Engineer: The starting design is a nanobody against a DUF6878 domain-containing protein from Rhodobacterales.

Target: MTNPQIDYAALAAEWRAERETSLKASREALVAQLRTLGISEVTAEYEGYGDSGNVEDVTVQPVEVKLPEALATEVGDFAWSLAYHHHPGFENNEGGYGTLTWDIAADSITLDHADRFVDCSHSYDEGL

Starting nanobody: EVQLVESGGGLVQAGGSLRLSCVASGITDSSRMMAWYRQPPGNERDWVATIYDDLTTDADSVKGRFTVSRDNAKNTLYLQMNSLEPEDTATYYCWDLRNKIWGQGTLVTVSS

Structure prediction before any mutation:
Amino acid sequence: MTNPQIDYAALAAEWRAERETSLKASREALVAQLRTLGISEVTAEYEGYGDSGNVEDVTVQPVEVKLPEALATEVGDFAWSLAYHHHPGFENNEGGYGTLTWDIAADSITLDHADRFVDCSHSYDEGL
Amino acid sequence: EVQLVESGGGLVQAGGSLRLSCVASGITDSSRMMAWYRQPPGNERDWVATIYDDLTTDADSVKGRFTVSRDNAKNTLYLQMNSLEPEDTATYYCWDLRNKIWGQGTLVTVSS
Repeated sequence: MTNPQIDYAALAAEWRAERETSLKASREALVAQLRTLGISEVTAEYEGYGDSGNVEDVTVQPVEVKLPEALATEVGDFAWSLAYHHHPGFENNEGGYGTLTWDIAADSITLDHADRFVDCSHSYDEGL
Repeated sequence: EVQLVESGGGLVQAGGSLRLSCVASGITDSSRMMAWYRQPPGNERDWVATIYDDLTTDADSVKGRFTVSRDNAKNTLYLQMNSLEPEDTATYYCWDLRNKIWGQGTLVTVSS
């Protein structure tokens, strides 16, 4: 049901564009700081289920570099936001999970993402 | 509600200096990570400098000429721009990483 005074498609496109701009800015600021700390790779694991979710583990290479807690929080928030941008609503129902791997030197990100779903097994019996 | 307001832009001759300010309002705690970006006419918005607590990082194009700093008591982020070149002409924006917000921008024009 659409309100003729509201173009929901235009609003959705506008919100998506704003989210992309915010993600780009966050990525640029974070990669700059991570490089300053001598970090070459970031791995963040995320999971969503029951309309909720989090990023449990943010780890870095080399392993001896200490990632300040506040920066780890921002990296985790970024990972969640990026996963949601590419897989909107993945945390609903059966949920989804994945791993963000970020090559800091190249500024290259991969998402290895999985969505969970319910499937049905059917059987048929005769001659009973 | 967080708002960012940039100021200090204007017209300056090449080789000159300007100091930009970004005042944050509605923040109960100072944001730990903030950044400056610039958008040259007809181009995309480019990263300039970031500050996280006392640690600063600058883009190569401004290294040695620009200094980012802040005054937490005034909730103000600064960009000191020295040895300005015409290529530095752009609208300058501040960015608050935690709150994911931009200011309105302040125009810097460097004439030769």

With residues numbered sequentially along each chain, how does it sit?

Analyst: It lies against a helical surface. The nanobody's framework residues Tyr37, Arg45, Trp47 and Trp102 meet the target between Thr21 and Ala32. CDR2 covers the target's Gln33 and Thr36, while CDR1 and CDR3 span that stretch and a second helix carrying Ala70, Glu74 and Asp77. These structures, like every change in binding we discuss, come from computation rather than measurement. Mutations are always in the nanobody, and the residues they touch are the target's. Each variant is compared with the parent, the best design so far.

Engineer: Take aspartate in place of Tyr52, which rests on Gln33, and glutamine in place of Trp95, which lies against Ser22 and Ala25. What happens?

Analyst: The variant scores below the parent and has no reliable pose. Losing two aromatic surfaces may leave the helix poorly covered, but their effects can't be separated.

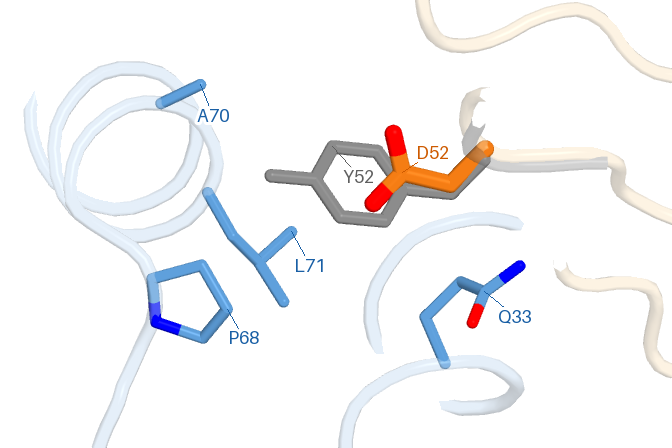
Aspartate in place of Tyr52 near target Gln33 and Pro68, overlaid on the parent's pose, with the old side chain gray, the new one orange and target residues blue. These views use one predicted model apiece and draw its polar contacts as dashes; the text goes by what most predictions agree on, which may be fewer bonds.

Engineer: And histidine in place of Tyr52 alone, changing the ring against Gln33?

Analyst: The modelled interaction is essentially unchanged, so the parent stays. His52 packs against Ala70 and Leu71 instead. The nanobody's Leu55 reaches Leu37 and its Thr57 hydrogen-bonds to Gln33, while its Arg32 leaves Ala70. Gains and losses seem to cancel.

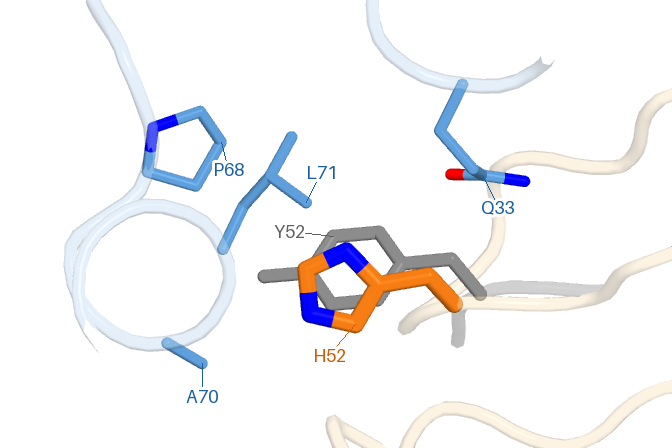
Histidine in place of Tyr52, with target Gln33, Ala70 and Leu71.

Engineer: What about leucine in place of Met33, tyrosine in place of Leu55 and serine in place of Leu97? Met33 touches Ala29, Leu30 and Gln33; Leu55 meets Gln33 and Thr36; Leu97 contacts Ser26, Leu30 and Glu74.

Analyst: The calculation disfavors that combination. Its placement is uncertain, so the contacts can't identify the cause.

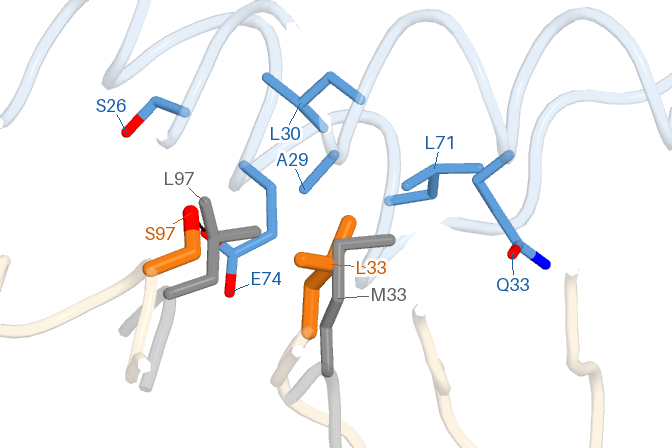
Leucine in place of Met33 and serine in place of Leu97, near target Leu30 and Glu74.

Engineer: Consider leucine in place of Arg32, threonine in place of Met33 and asparagine in place of Thr57. Arg32 touches Ala70, Met33 covers Ala29, Leu30 and Gln33, and Thr57 packs against Ala32 and hydrogen-bonds to Thr36.

Analyst: Binding is predicted to weaken sharply, and no dependable pose emerges. A short threonine may fill less of the space over Leu30, though any of the three could be responsible.

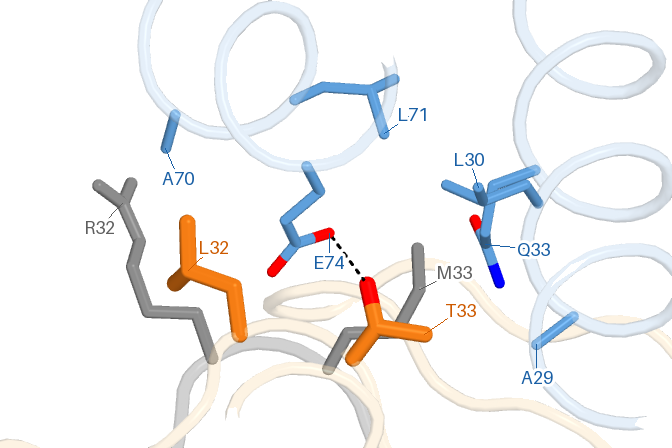
Threonine in place of Met33 and leucine in place of Arg32, near target Leu30 and Ala70.

Engineer: Suppose we have glycine in place of Arg32, methionine in place of Thr57 and arginine in place of Leu97. Those touch Ala70, the Ala32 and Thr36 pair, and Ser26, Leu30 and Glu74, respectively.

Analyst: This is predicted to destabilize the complex. Arginine could in principle pair with Glu74, but there is no trustworthy pose to show it, and its bulk may be awkward between the helices.

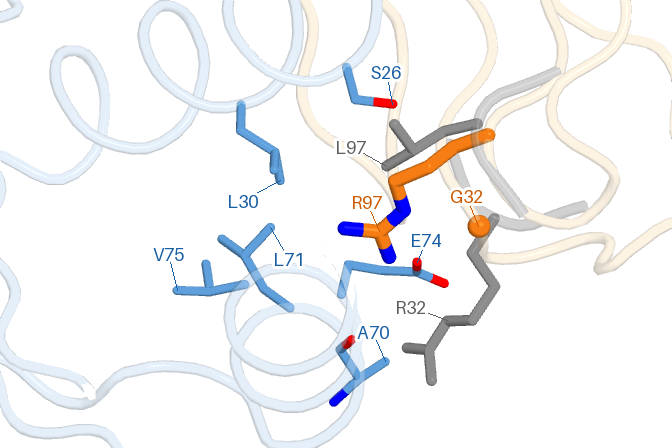
Arginine in place of Leu97 and glycine in place of Arg32, overlaid on the parent's pose near target Ala70 and Glu74.

Engineer: How about asparagine in place of Trp95, over Ser22 and Ala25, with leucine in place of Lys100, which only grazes Ser22, Ser26 and Glu74?

Analyst: It scores far below the parent, without a settled placement. Losing the large ring is a plausible cause, though a positive charge near Glu74 goes too.

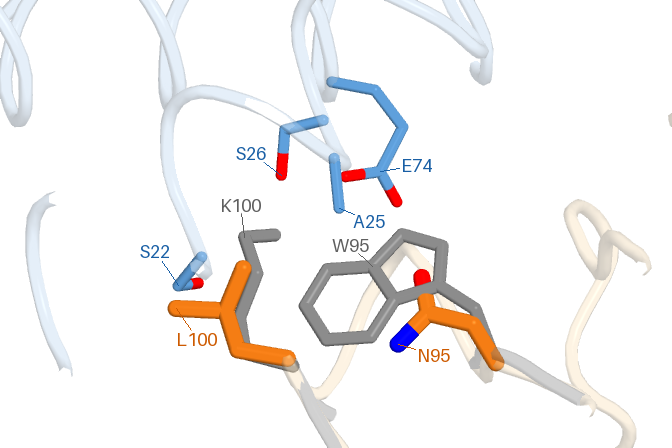
Leucine in place of Lys100 and asparagine in place of Trp95, overlaid on the parent's pose near target Ser22, Ala25 and Glu74.

Engineer: Now take tyrosine in place of Met33, phenylalanine in place of Leu55 and lysine in place of Arg98. Met33 lies over Ala29, Leu30 and Gln33, Leu55 meets Gln33 and Thr36, and Arg98 forms salt bridges with Glu74 and Asp77.

Analyst: The modelled interaction gets much weaker, and the pose is unresolved. A rigid ring might crowd methionine's space, and lysine offers fewer hydrogen bonds than arginine, but neither is tested alone.

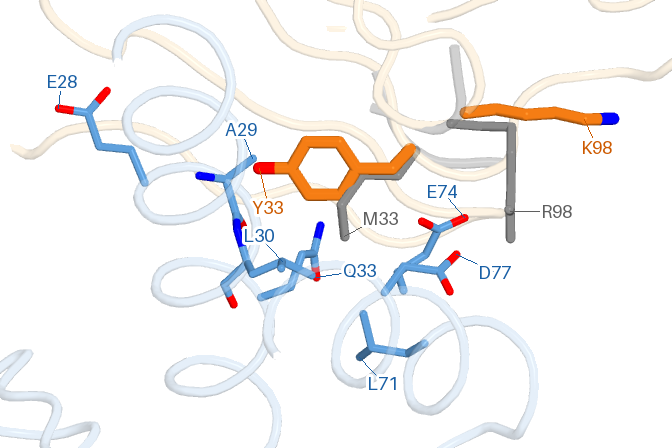
Tyrosine in place of Met33 and lysine in place of Arg98, near target Leu30, Glu74 and Asp77.

Engineer: What about asparagine in place of Tyr52, tyrosine in place of Leu55 and serine in place of Leu97? The old residues touch Gln33, then Gln33 and Thr36, then Ser26, Leu30 and Glu74.

Analyst: The calculation favors this variant, and it becomes the parent. Asn52 hydrogen-bonds to Gln33, and Ser97 to Glu74. Tyr55 keeps the backbone bond to Gln33, adds one to that residue's backbone, and packs against Gln33, Thr36 and Leu37.

Elsewhere in the nanobody, Arg32 pairs with Glu69 and Met33 shifts from Gln33 to Glu74, while Arg45 and Thr57 lose their bonds to Lys24 and Thr36. Better polar pairing and broader helix coverage probably help. Yet the same Tyr55 and Ser97 were disfavored alongside the nanobody's Leu33 and Tyr52, so context matters.

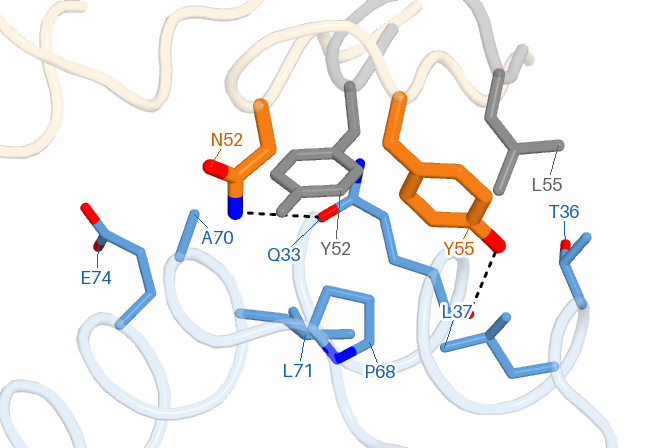
Asparagine in place of Tyr52 and tyrosine in place of Leu55, with target Gln33, Thr36 and Leu37.

Engineer: On that parent, try leucine in place of Met33, now touching Ala29, Leu30 and Glu74, and threonine in place of Arg98, now without a steady partner.

Analyst: The pair is predicted to weaken binding and leaves the pose in doubt. Arginine's charge may help near the acidic helix even without a fixed contact, but that is conjecture.

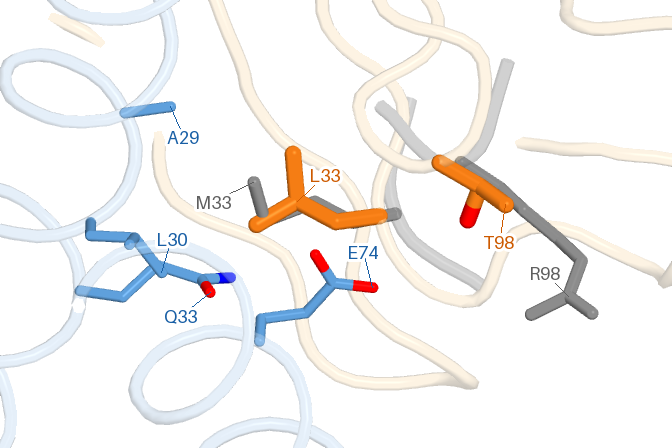
Leucine in place of Met33 and threonine in place of Arg98, near target Leu30 and Glu74.

Engineer: And glutamine in place of Tyr55, which covers Gln33, Thr36 and Leu37, with tyrosine in place of Trp95, over Ser22 and Ala25?

Analyst: That is strongly disfavored, with no convincing placement. Both positions lose ring surface, which may loosen packing at both ends of the helical stretch.

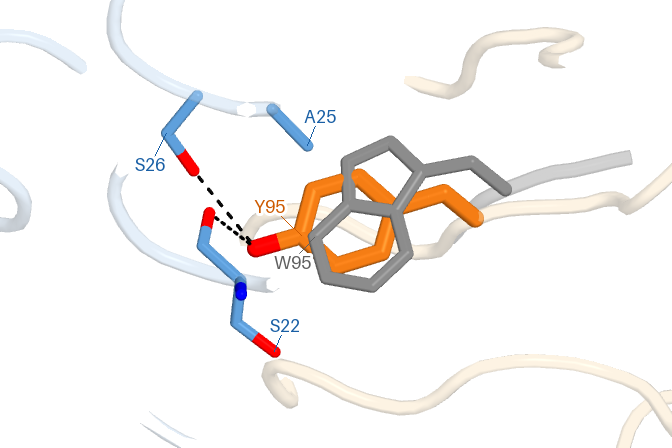
Tyrosine in place of Trp95, near target Ser22, Ala25 and Ser26.

Engineer: Consider methionine in place of Tyr55, against Gln33, Thr36 and Leu37, plus arginine in place of Ser97, which hydrogen-bonds to Glu74.

Analyst: The prediction is a greatly destabilized complex with no firm pose. Methionine lacks tyrosine's ring and hydroxyl, and arginine may again be too long; either could contribute.

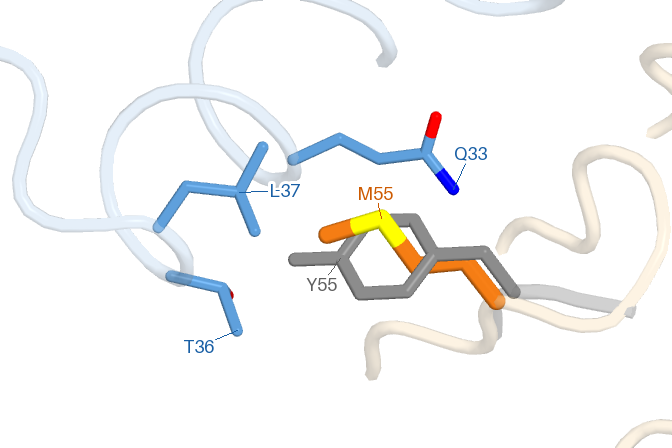
Methionine in place of Tyr55, near target Gln33, Thr36 and Leu37.

Engineer: What of glycine in place of Thr57, which packs against Ala32 and Gln33, and valine in place of Ser97, the partner of Glu74?

Analyst: This falls far below the parent and can't be placed reliably. Glycine removes a packing side chain and valine removes a hydrogen-bond donor, so both are plausible costs.

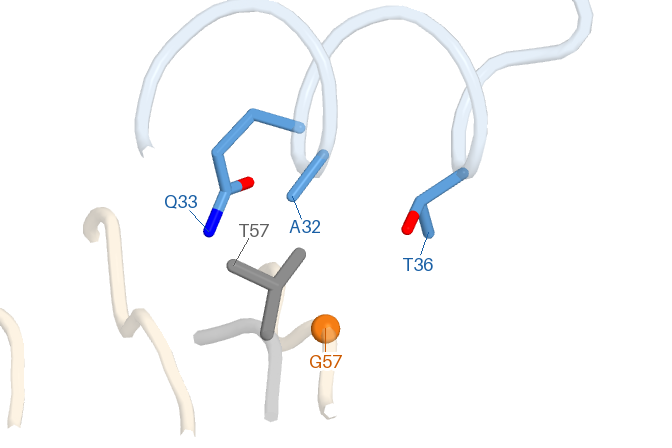
Glycine in place of Thr57, near target Ala32, Gln33 and Thr36.

Engineer: Take just glutamine in place of Asp54, which has no lasting contact with the target.

Analyst: The modelled interaction gets weaker. Gln54 reaches Pro68, but the nanobody's Arg32 loses Glu69 and Ala70, and its Thr50 loses Ala29. The new contact apparently doesn't repay those losses in this parent.

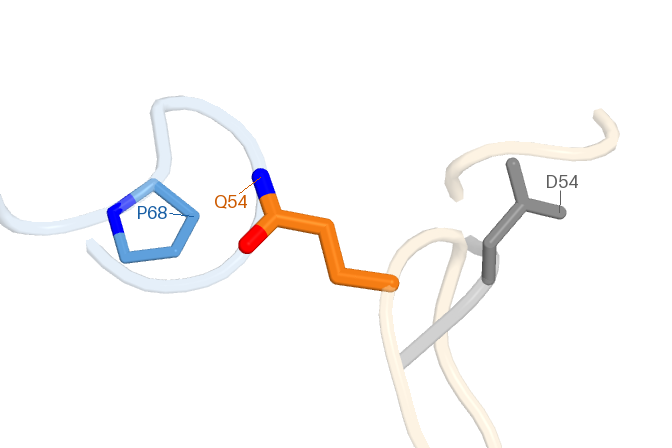
Glutamine in place of Asp54, with target Pro68.

Engineer: And just asparagine in place of Ser97, which hydrogen-bonds to Glu74?

Analyst: That is predicted to strengthen binding, and it is carried forward. Asn97 keeps the bond to Glu74, adds one to Ser26 and packs against Ser26 as well. Its amide seems to have the right reach to link the two helices, and here the gain belongs to a single mutation.

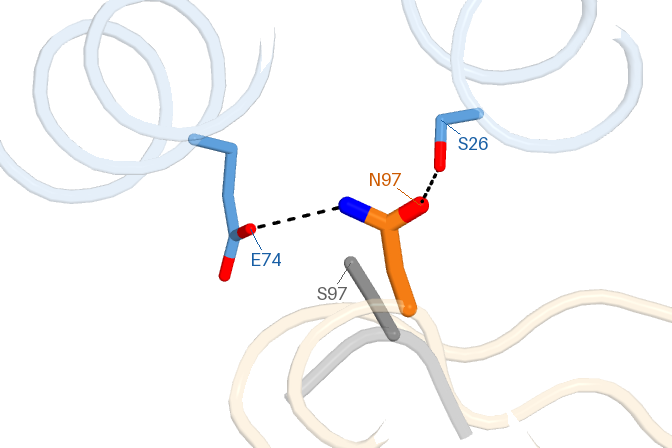
Asparagine in place of Ser97, with target Ser26 and Glu74.

Engineer: What about glutamate in place of Arg32, which pairs with Glu69 and touches Ala70, and aspartate in place of Tyr55, over Gln33, Thr36 and Leu37?

Analyst: The calculation heavily disfavors them and gives no clear pose. Glutamate could repel Glu69, while aspartate is a poor cover for the nonpolar Leu37.

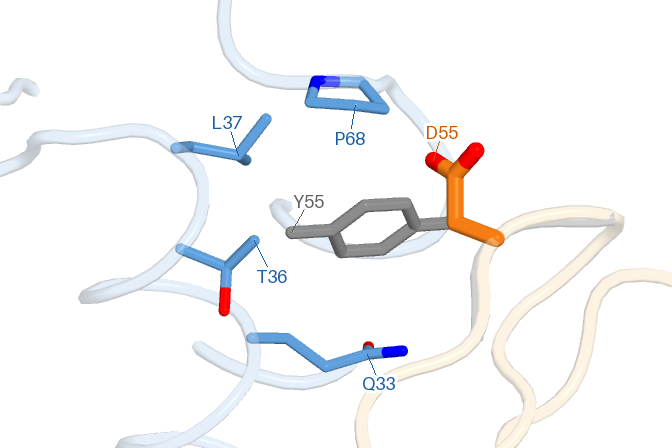
Aspartate in place of Tyr55, overlaid on the parent's pose near target Gln33, Thr36 and Leu37.

Engineer: Try methionine in place of Thr50, threonine in place of Asn52 and glutamine in place of Asn97. Thr50 touches Ala29 and Gln33, Asn52 bonds to Gln33, and Asn97 links Ser26 and Glu74.

Analyst: Predicted binding drops steeply, and the placement is uncertain. All three change side-chain reach, which may upset closely spaced hydrogen bonds, but no single cause stands out.

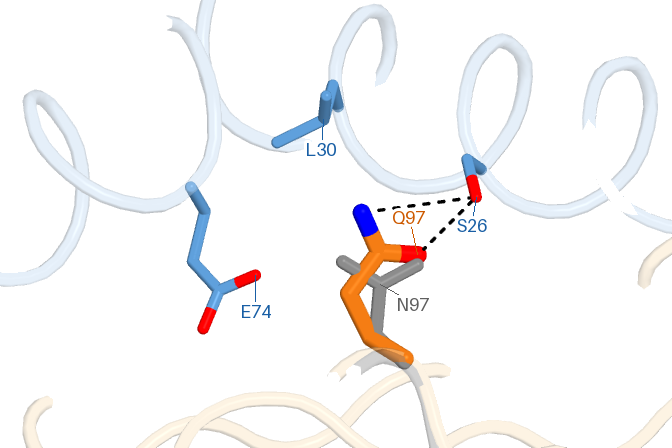
Glutamine in place of Asn97, near target Ser26, Leu30 and Glu74.

Engineer: Suppose serine in place of Tyr55, asparagine in place of Trp95 and lysine in place of Asn97. These cover Gln33, Thr36 and Leu37, then Ser22 and Ala25, then Ser26 and Glu74.

Analyst: The variant scores far below the parent and lacks a credible pose. Two rings and the bridging amide disappear together, probably more than a lysine near Glu74 could offset.

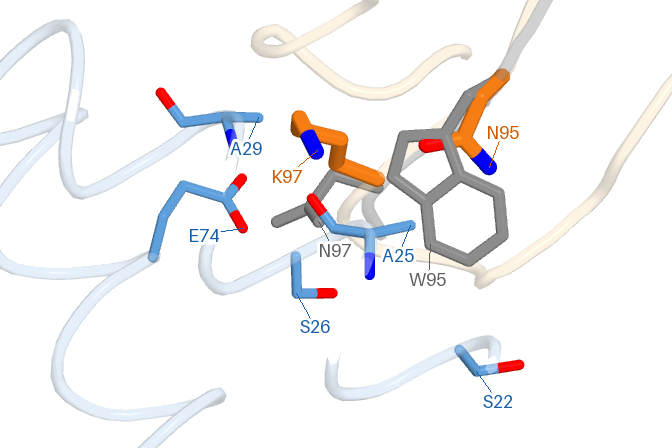
Lysine in place of Asn97 and asparagine in place of Trp95, overlaid on the parent's pose near target Ala25, Ser26 and Glu74.

Engineer: How about leucine in place of Met33, which touches Ala29, Leu30 and Glu74, with glutamine in place of Asp54, which has no steady contact?

Analyst: The modelled interaction gets much stronger, making this the new parent. Leu33 packs against Gln33 and Glu74, and its backbone hydrogen-bonds to Glu74. Gln54 rests on Pro68. The nanobody's Thr50 gains a backbone bond to Gln33, its Thr57 regains the bond to Thr36, and its Arg98 pairs with Glu74, although its Arg32 loses Glu69 and Ala70.

Glutamine was disfavored alone, and leucine appeared in two disfavored combinations, all before Asn97 was present. The gain may therefore reflect a joint resettling of the loops, and neither mutation can take the credit alone.

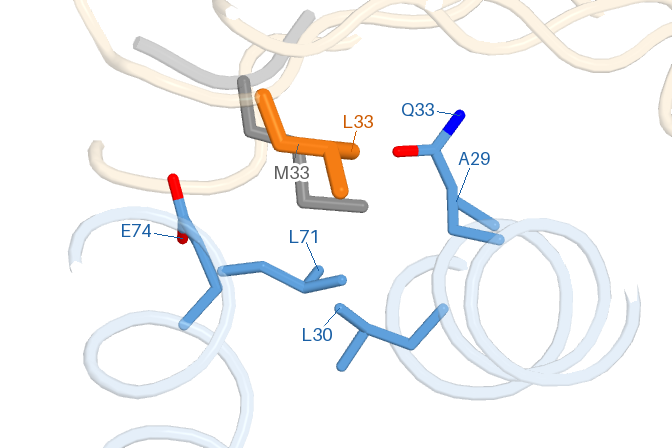
Leucine in place of Met33, with target Leu30, Gln33 and Glu74.

Engineer: And glutamine in place of Trp95 by itself, where the ring meets Ser22 and Ala25?

Analyst: It is predicted to destabilize the complex severely, leaving no reliable pose. This isolates the tryptophan's importance. Its broad ring probably covers those small residues in a way glutamine can't, consistent with every other replacement tried there.

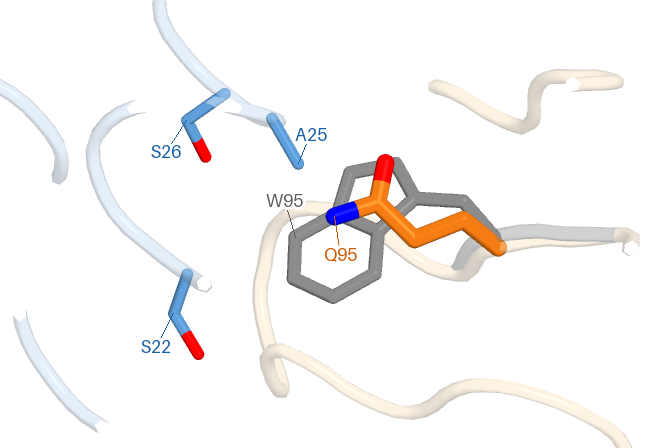
Glutamine in place of Trp95, overlaid on the parent's pose near target Ser22, Ala25 and Ser26.

Engineer: Which design comes out best overall?

Analyst: The one carrying Leu33, Asn52, Gln54, Tyr55 and Asn97. It scores far above the start, and its interface is predicted with confidence.

Final nanobody: EVQLVESGGGLVQAGGSLRLSCVASGITDSSRLMAWYRQPPGNERDWVATINDQYTTDADSVKGRFTVSRDNAKNTLYLQMNSLEPEDTATYYCWDNRNKIWGQGTLVTVSS

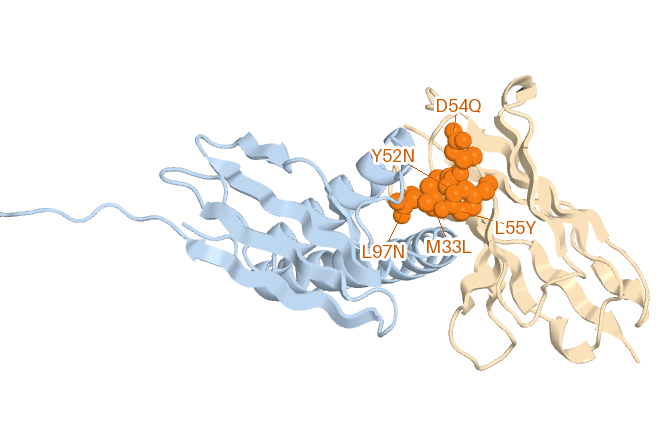
The final complex, with the target pale blue, the nanobody pale orange and side chains that differ from the start as orange spheres.

Engineer: So what does this target want from a binder?

Analyst: The predictions favor broad rings over its small helical residues. The nanobody's Trp95 covers Ser22 and Ala25, supported by its framework Tyr37 and Trp102 on Ala25 and Trp47 on Ala32. Its Tyr55 covers Gln33, Thr36 and Leu37.

They also favor compact polar side chains at the polar sites: the nanobody's Thr50, Asn52 and Thr57 around the target's Gln33, and its Asn97 between Ser26 and Glu74. Positive charge appears to suit the acidic helix, where the nanobody's Arg98 pairs with Glu74 and its Lys100 with Asp77. Its Leu33 and Gln54 are favored as a pair, in this setting.

The calculations argue against replacing Trp95, shrinking Tyr55, putting long side chains at nanobody position 97 or facing the target's Glu69 with an acid. Of those warnings, only the one about Trp95 rests on a single mutation; the rest come from combinations and are less certain.